# Variants of a minibinder against dUTP diphosphatase

The target is dUTP diphosphatase from Deinococcus.

Target sequence: MEAHRQHPTMEIQLPSRGSRHSAGYDLHTPTAFMLVPGATTVIVTDLKAYMLPDEVLSVFPRSSVGLRGVMLSNTVGIVDADYYANADNDGNIRLSLHNIGPKPFTARAGDRIAQAVFTKYLLADGDDFAAGPQRQGGHGHTGR

Starting binder: MTKEEREELIPFIQELLRSAPGDVRAFIERGASPREVGDLVDNTAMHARYLAYLLRVRAADNS

Predicted starting complex, target first:
């Protein structure tokens, strides 16, 4: 993963994992926020992820965030190769967070709030990477 | 929540409210949809209501 800048001048390599045995790359909030119980907000991470067509980035809450009752509204975020450099937001990864816990959740700017794991994925029998429409926008176009 | 937790949270919320207009502007510039902007503003309104609650509890404790 690399930093999304308003006008990035070069691609950068993905950041390292948070620890030697962690499968995930840390995602952090650029801004402070609070979610009271029942609230939802979107965090724009200022990160984008380059992937080969057969790779996917899956996004989860960090364990500590989940234990405090905060989840991703869509349970697991899926970031595919088509999202990188899209016309709407350049592939800037967004996290929709929802507080199902009994207490307010707070985060300061720079706090790690999610983790992301790269994996390869399979296509259904008879499918291939050339069959789908080319993505034009940044989100919601293929999400159901 | 404990009194200590409350006294830490109050200034945190006050800062969120002070920065809110700029945060909304930055959110839009970073590609937020109108719905996402509305949700951010709604969340900011909830911050203000929660601050009011905490300040009333503080006042009652100090009486």
């Amino acid at each position: 993963m690399e930093a999304h800048r308003q006008h990035p001048t070069m691609e950068i390599q993905l950041p390292s994992r948070g620890s030697r045995h962690s499968a995930g790359y840390d995602l952090h909030t650029p801004t402070a926020f609070m979610l009271v119980p029942g609230a939802t907000t979107v965090i724009v991470t200022d990160l984008k992820a380059y992937m080969l067509p057969d790779e996917v980035l899956s996004v989860f809450p960090r364990s500590s965030v989940g234990l405090r009752g905060v989840m991703l509204s869509n349970t697991v975020g899926i970031v595919d190769a088509d999202y990188y450099a899209n016309a709407d937001n350049d592939g800037n990864i967004r996290l929709s967070l929802h507080n199902i816990g009994p207490k307010p959740f707070t985060a300061r700017a720079g706090d790690r709030i999610a983790q992301a794991v790269f994996t390869k994925y399979l296509l259904a029998d008879g499918d291939d990477f050339a069959a789908g429409p080319q993505r034009q926008g940044g989100h919601g176009h293929t999400g159901r | 929540m404990t009194k200590e937790e409350r006294e830490e949270l109050i200034p945190f919320i006050q800062e969120l409210l002070r920065s809110a207009p700029g945060d909304v502007r930055a959110f839009i510039e970073r590609g937020a949809s109108p719905r996402e902007v509305g949700d951010l503003v709604d969340n900011t309104a909830m911050h203000a209501r929660y601050l009011a609650y905490l300040l009333r509890v503080r006042a009652a404790d100090n009486s």

All structures and binding outcomes here are computational predictions, not measurements.

## L16I and E36W

The L16I/E36W binder is predicted to grip the target far less tightly than the template, the best design so far (here the starting binder). In binder helix 1, I16 keeps target A32 and F33 but loses M34. In helix 2, W36 trades a salt bridge with target R94 for packing against V44 and R94. Either change could be responsible.

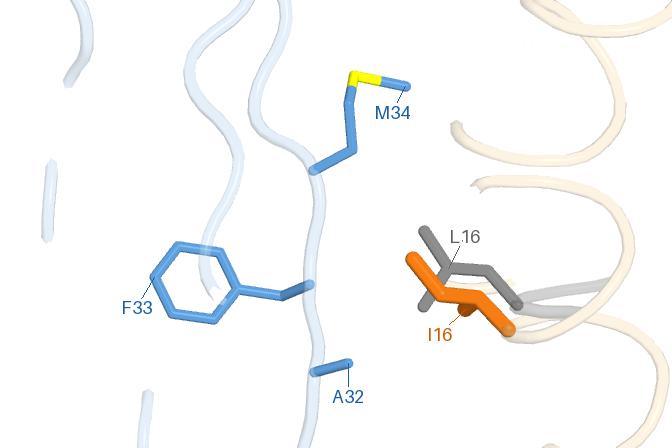
L16I beside target A32, F33 and M34, with the old side chain gray, the new one orange and target residues blue. In every panel, a dashed line is a polar contact in that particular model; the text follows the consensus of the predictions, so the two can differ.

## L9E and R35E

For this variant, predicted affinity falls sharply, and the binder cannot be placed reliably. In the template, L9 grazes target M34 and T106 and R35 has no steady partner, so lost contacts explain little.

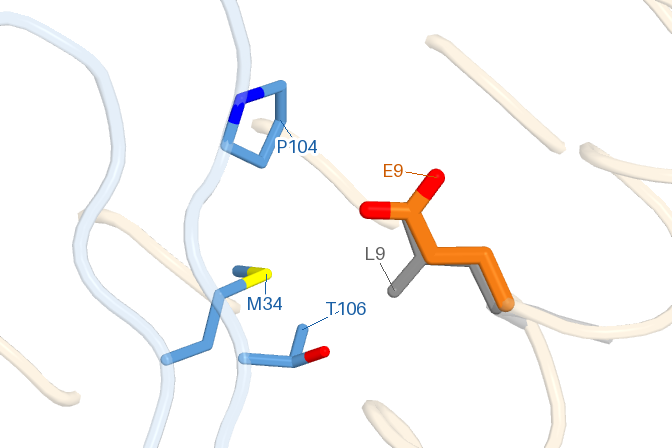
L9E, laid onto the template's pose, near target M34, P104 and T106.

## E36N and V57A

Following E36N and V57A, modelled binding is about unchanged, and neither change is kept. N36 gives up the salt bridge to target R94 and touches V44, while binder position 57 has no steady contact either way. The bridge appears dispensable here.

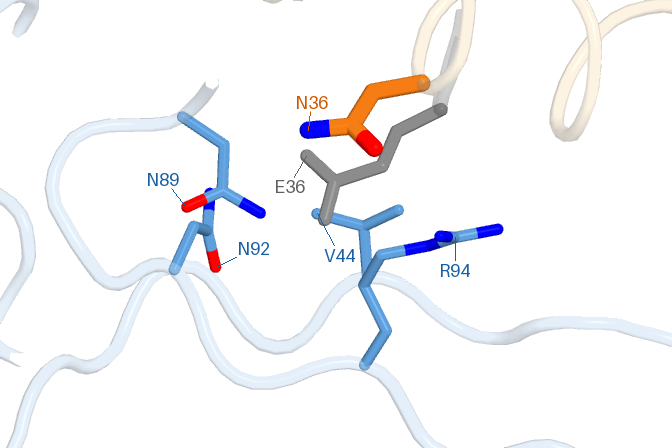
E36N near target V44 and R94, with the old binder laid onto the new pose.

## L16M and D39S

The prediction for L16M with D39S is a large setback. M16 keeps target F33 and M34 but loses A32, while binder position 39 engages nothing steadily. This suggests a poorer fit for methionine, although the pair does not isolate it.

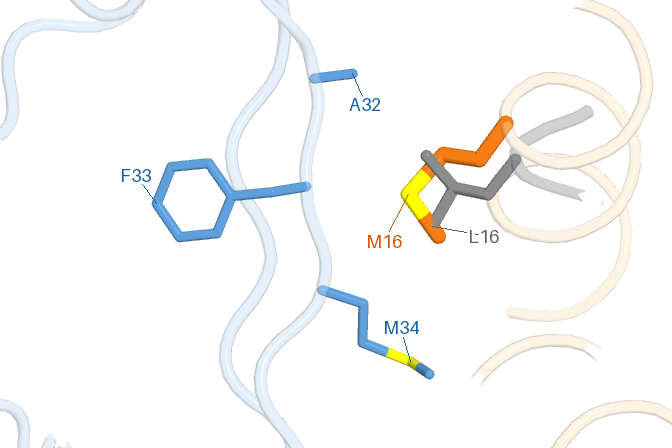
L16M beside target A32, F33 and M34.

## F12V

Relative to the template, F12V weakens the predicted association. The F12 ring in helix 1 spans target A32, F33, T106 and R108, whereas valine only brushes T106 and is probably too small to cover this patch.

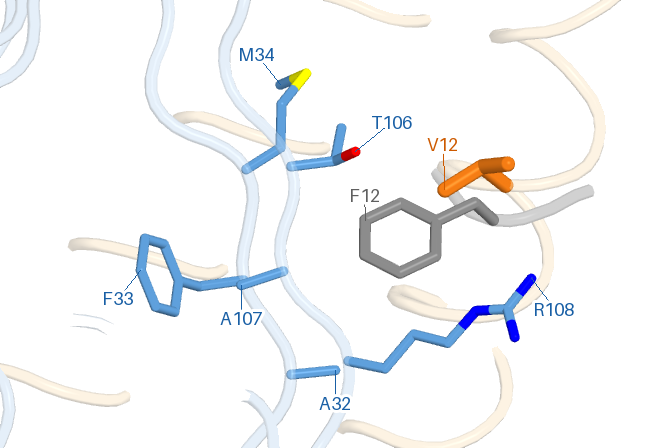
F12V beside target A32, F33, T106 and R108.

## F12A and D39S

With the template as the baseline, F12A with D39S greatly lowers computed affinity, leaving no reliable placement. Loss of the ring is the likelier cause, since binder D39 has no steady contact to lose, but D39S may contribute.

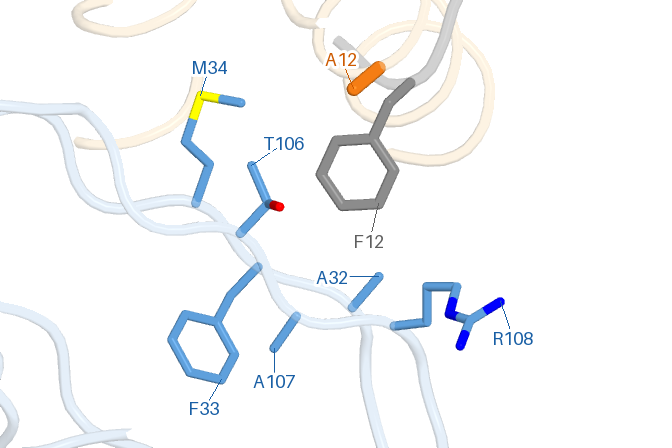
F12A with target A32, F33, T106 and R108.

## F12N

The F12N binder is expected to grip far less tightly, and its position on the target is uncertain. A small polar amide apparently cannot replace the ring's broad nonpolar surface.

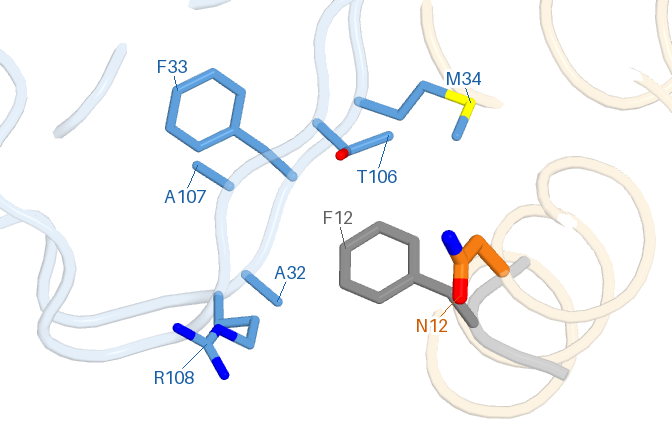
F12N with target A32, F33, T106 and R108.

## F27Q

For F27Q, predicted affinity stays about level, and the template stands. Late in helix 1, F27 rests against target V44, which glutamine only skims, while binder R30 gains packing against target D46. The ring seems to add little in this template.

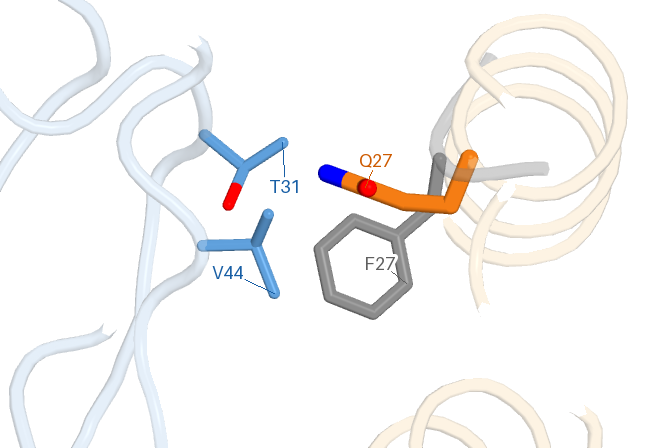
F27Q near target T31 and V44, with the old binder laid onto the new pose.

## M46F and H47W

Following these helix 2 changes, the complex shows impaired predicted binding. F46 still meets target V36, while W47 keeps the hydrogen bond to the target M34 backbone and adds F33. The contacts do not explain the decline.

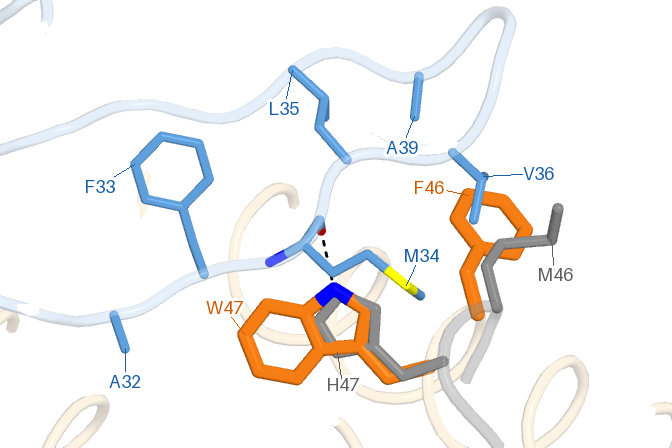
H47W and M46F beside target F33, M34 and V36.

## I13Y and R30W

I13Y with R30W is a large predicted setback, with no dependable binding geometry. In the template, I13 lies against target M34 and R30 forms a salt bridge with target D46. Crowding by tyrosine or loss of the charge pair could each be to blame.

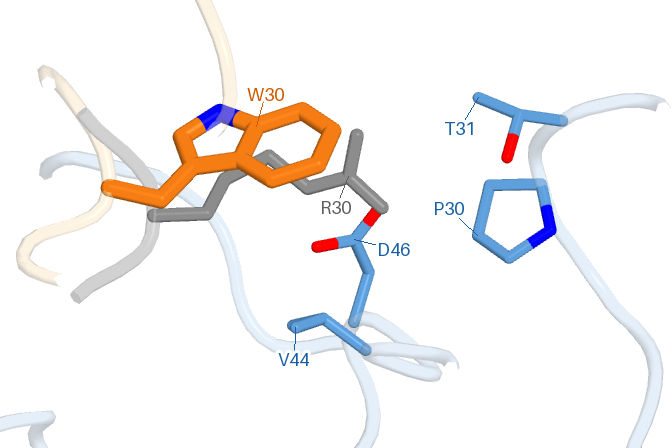
R30W, laid onto the template's pose, near target P30, V44 and D46.

## R30Y and Y50D

Relative to the template, this pair weakens the modelled association, and the binder shifts. Y30 leaves target D46 for Q6, H7 and P8. Binder Y50 covers target M34, V36 and P104, whereas D50 reaches only M34; a short, charged side chain probably suits that nonpolar patch poorly, though the two effects are inseparable.

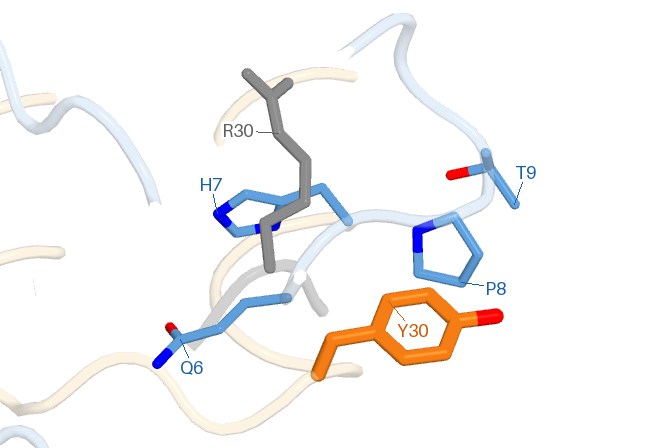
R30Y near target Q6, H7 and P8, with the old binder laid onto the new pose.

## E36L and Y50Q

Against the template, E36L with Y50Q greatly lowers predicted affinity, and no trustworthy pose emerges. Because the E36N variant tolerates losing the bridge to target R94, suspicion falls on the missing Y50 ring, but L36 may carry its own cost.

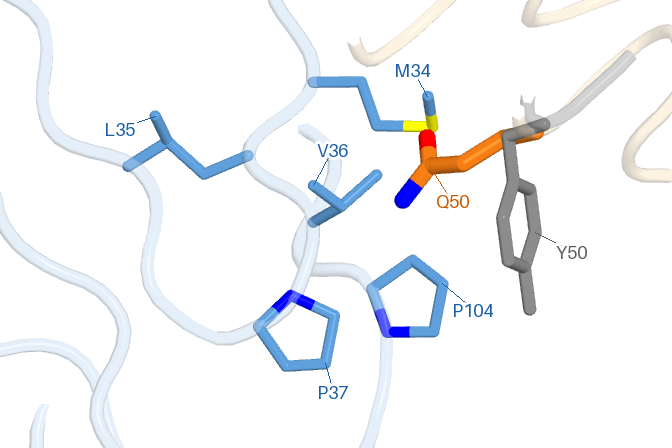
Y50Q, laid onto the template's pose, near target M34, V36 and P104.

## G31M and D39N

This binder is predicted to hold the target far less tightly and has no reliable placement. Neither original residue makes steady target contact. G31 sits in the loop between the binder's helices, where glycine may allow a turn that other residues resist.

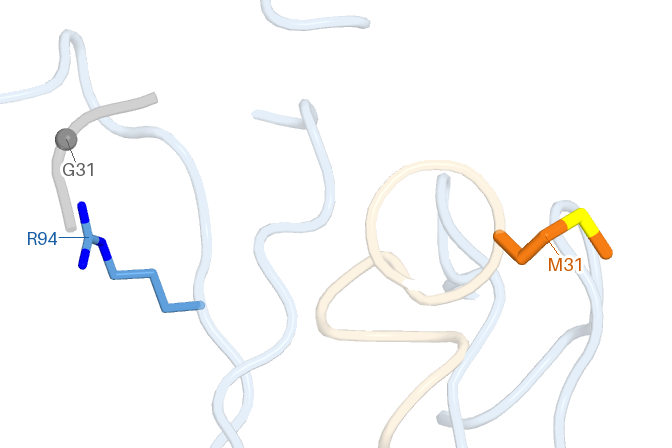
G31M, laid onto the template's pose, with target R94.

## G31S

For G31S alone, computed affinity falls sharply. Serine, like glycine, has no steady target partner, and binder E5 even gains target K103. Contacts do not explain the loss, which is consistent with the loop needing glycine's backbone freedom.

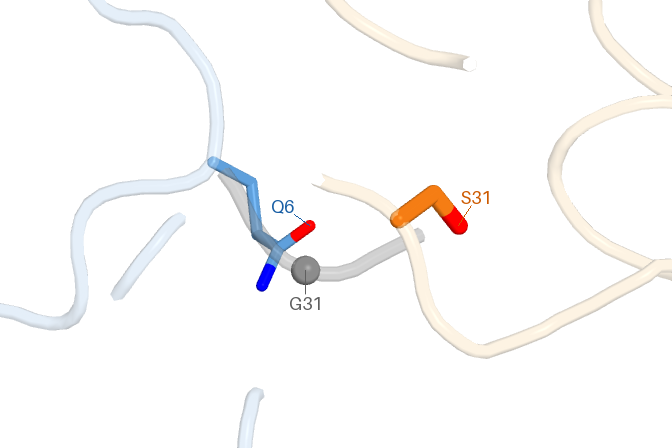
G31S with target Q6, the old binder laid onto the new pose.

## F27A and E36D

Following F27A and E36D, predicted binding improves, and this variant becomes the template. The shorter D36 keeps the salt bridge to target R94. However, A27 loses target V44, binder R30 loses its bridge to target D46, and binder R35 nears the like-charged R94. The contacts do not account for the gain, and neither change can be credited alone.

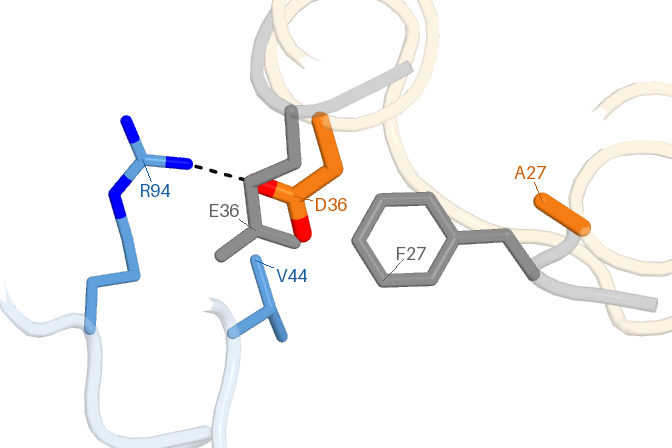
E36D and F27A near target V44 and R94, with the old binder laid onto the new pose.

## L16M

L16M alone is a large predicted setback. M16 reaches target M34 as well as A32 and F33, which leucine touches in this template, while binder M46 loses target V36. Side-chain shape seems to matter more here than reach.

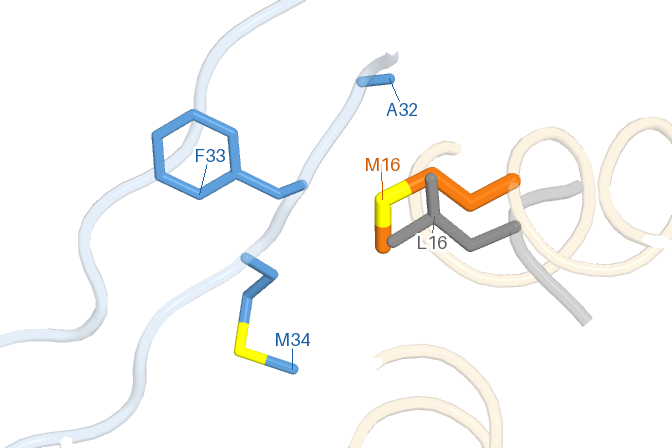
L16M with target A32, F33 and M34.

## A26G and A27F

Relative to the template, A26G with A27F strengthens the predicted association, and both carry forward. G26 has no steady contact, but the restored F27 now covers target P30, V44 and D46, and binder R30 regains its bridge to D46. Glycine may let the end of helix 1 settle differently, though its role is not isolated.

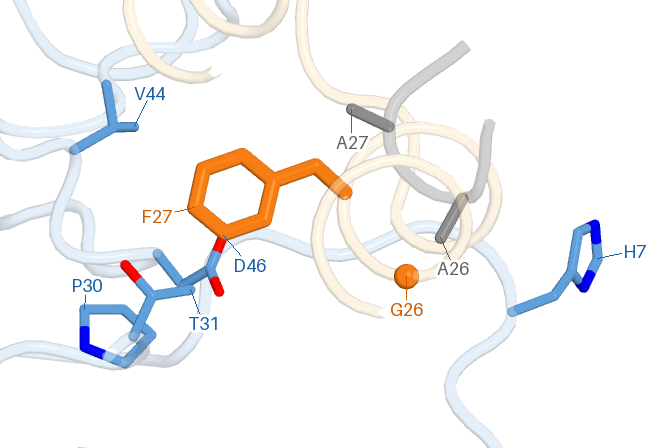
A27F and A26G near target P30, T31, V44 and D46.

## D39Y

With the template as the baseline, D39Y raises predicted affinity and is kept. In this template, D39 in helix 2 touches target V42 and forms a salt bridge with R94. Tyrosine lies across V42, V44 and R94, and its ring probably suits the two valines better than a carboxylate does.

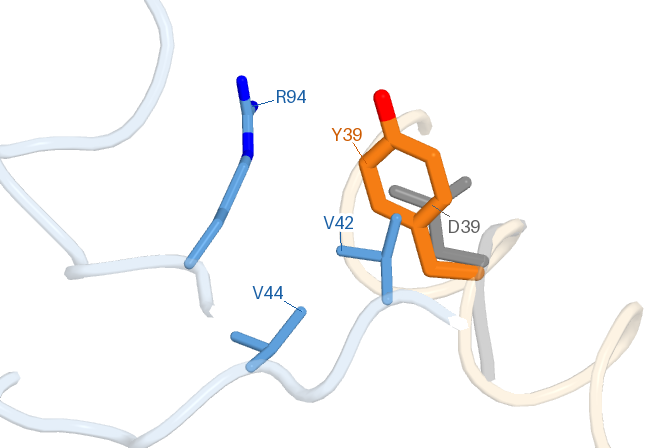
D39Y beside target V42, V44 and R94.

## I13P and F27L

The I13P/F27L binder is predicted to grip far less tightly, so the template stands. P13 still touches target M34, but proline may distort helix 1. L27 loses target P30 and V44 and only grazes D46, while binder Y39 also loses V44. Either change could drive the loss.

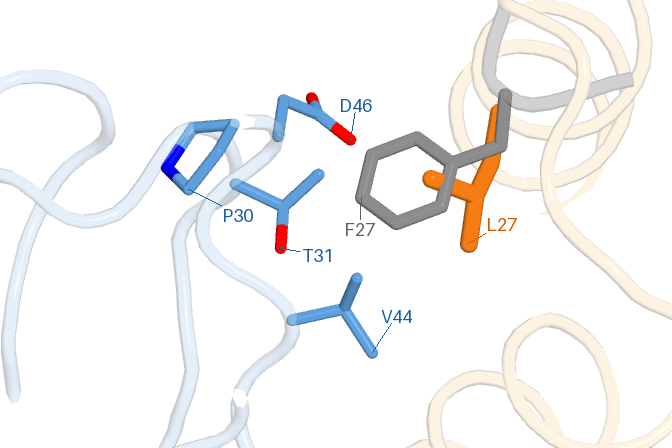
F27L beside target P30, V44 and D46.

## The best design and what the predictions favor

The best design carries A26G, E36D and D39Y, and its predicted binding is far better than that of the starting binder.

Final sequence: MTKEEREELIPFIQELLRSAPGDVRGFIERGASPRDVGYLVDNTAMHARYLAYLLRVRAADNS

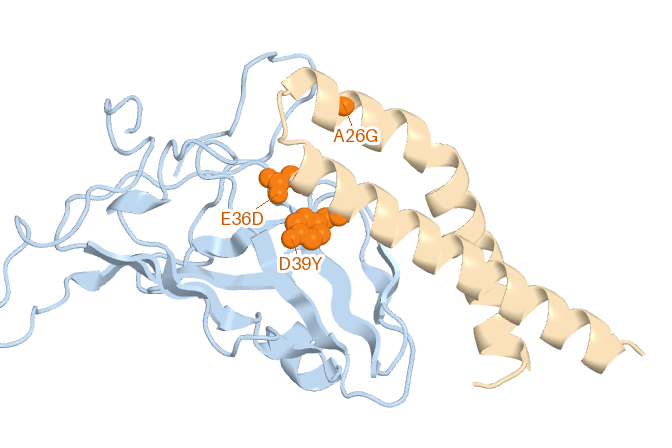
The final complex, with the target pale blue, the binder pale orange and side chains that differ from the start as orange spheres.

The predictions favor nonpolar coverage of target A32 to V36 and nearby P104 and T106. The clearest binder preferences are phenylalanine at 12 and leucine at 16. Paired changes also support keeping I13, M46 and Y50, along with H47, which hydrogen-bonds to the target M34 backbone.

Around target V42 and V44, they favor tyrosine at binder position 39 and, alongside G26, phenylalanine at 27. Binder R30 and D36 complement the charges of target D46 and R94, although neither salt bridge appears essential.

The predictions disfavor small or polar residues at binder position 12, methionine at 16 and replacement of the loop glycine at 31. Less certainly, they argue against proline or tyrosine at 13, bulkier residues at 46 and 47, and removing the ring at 50.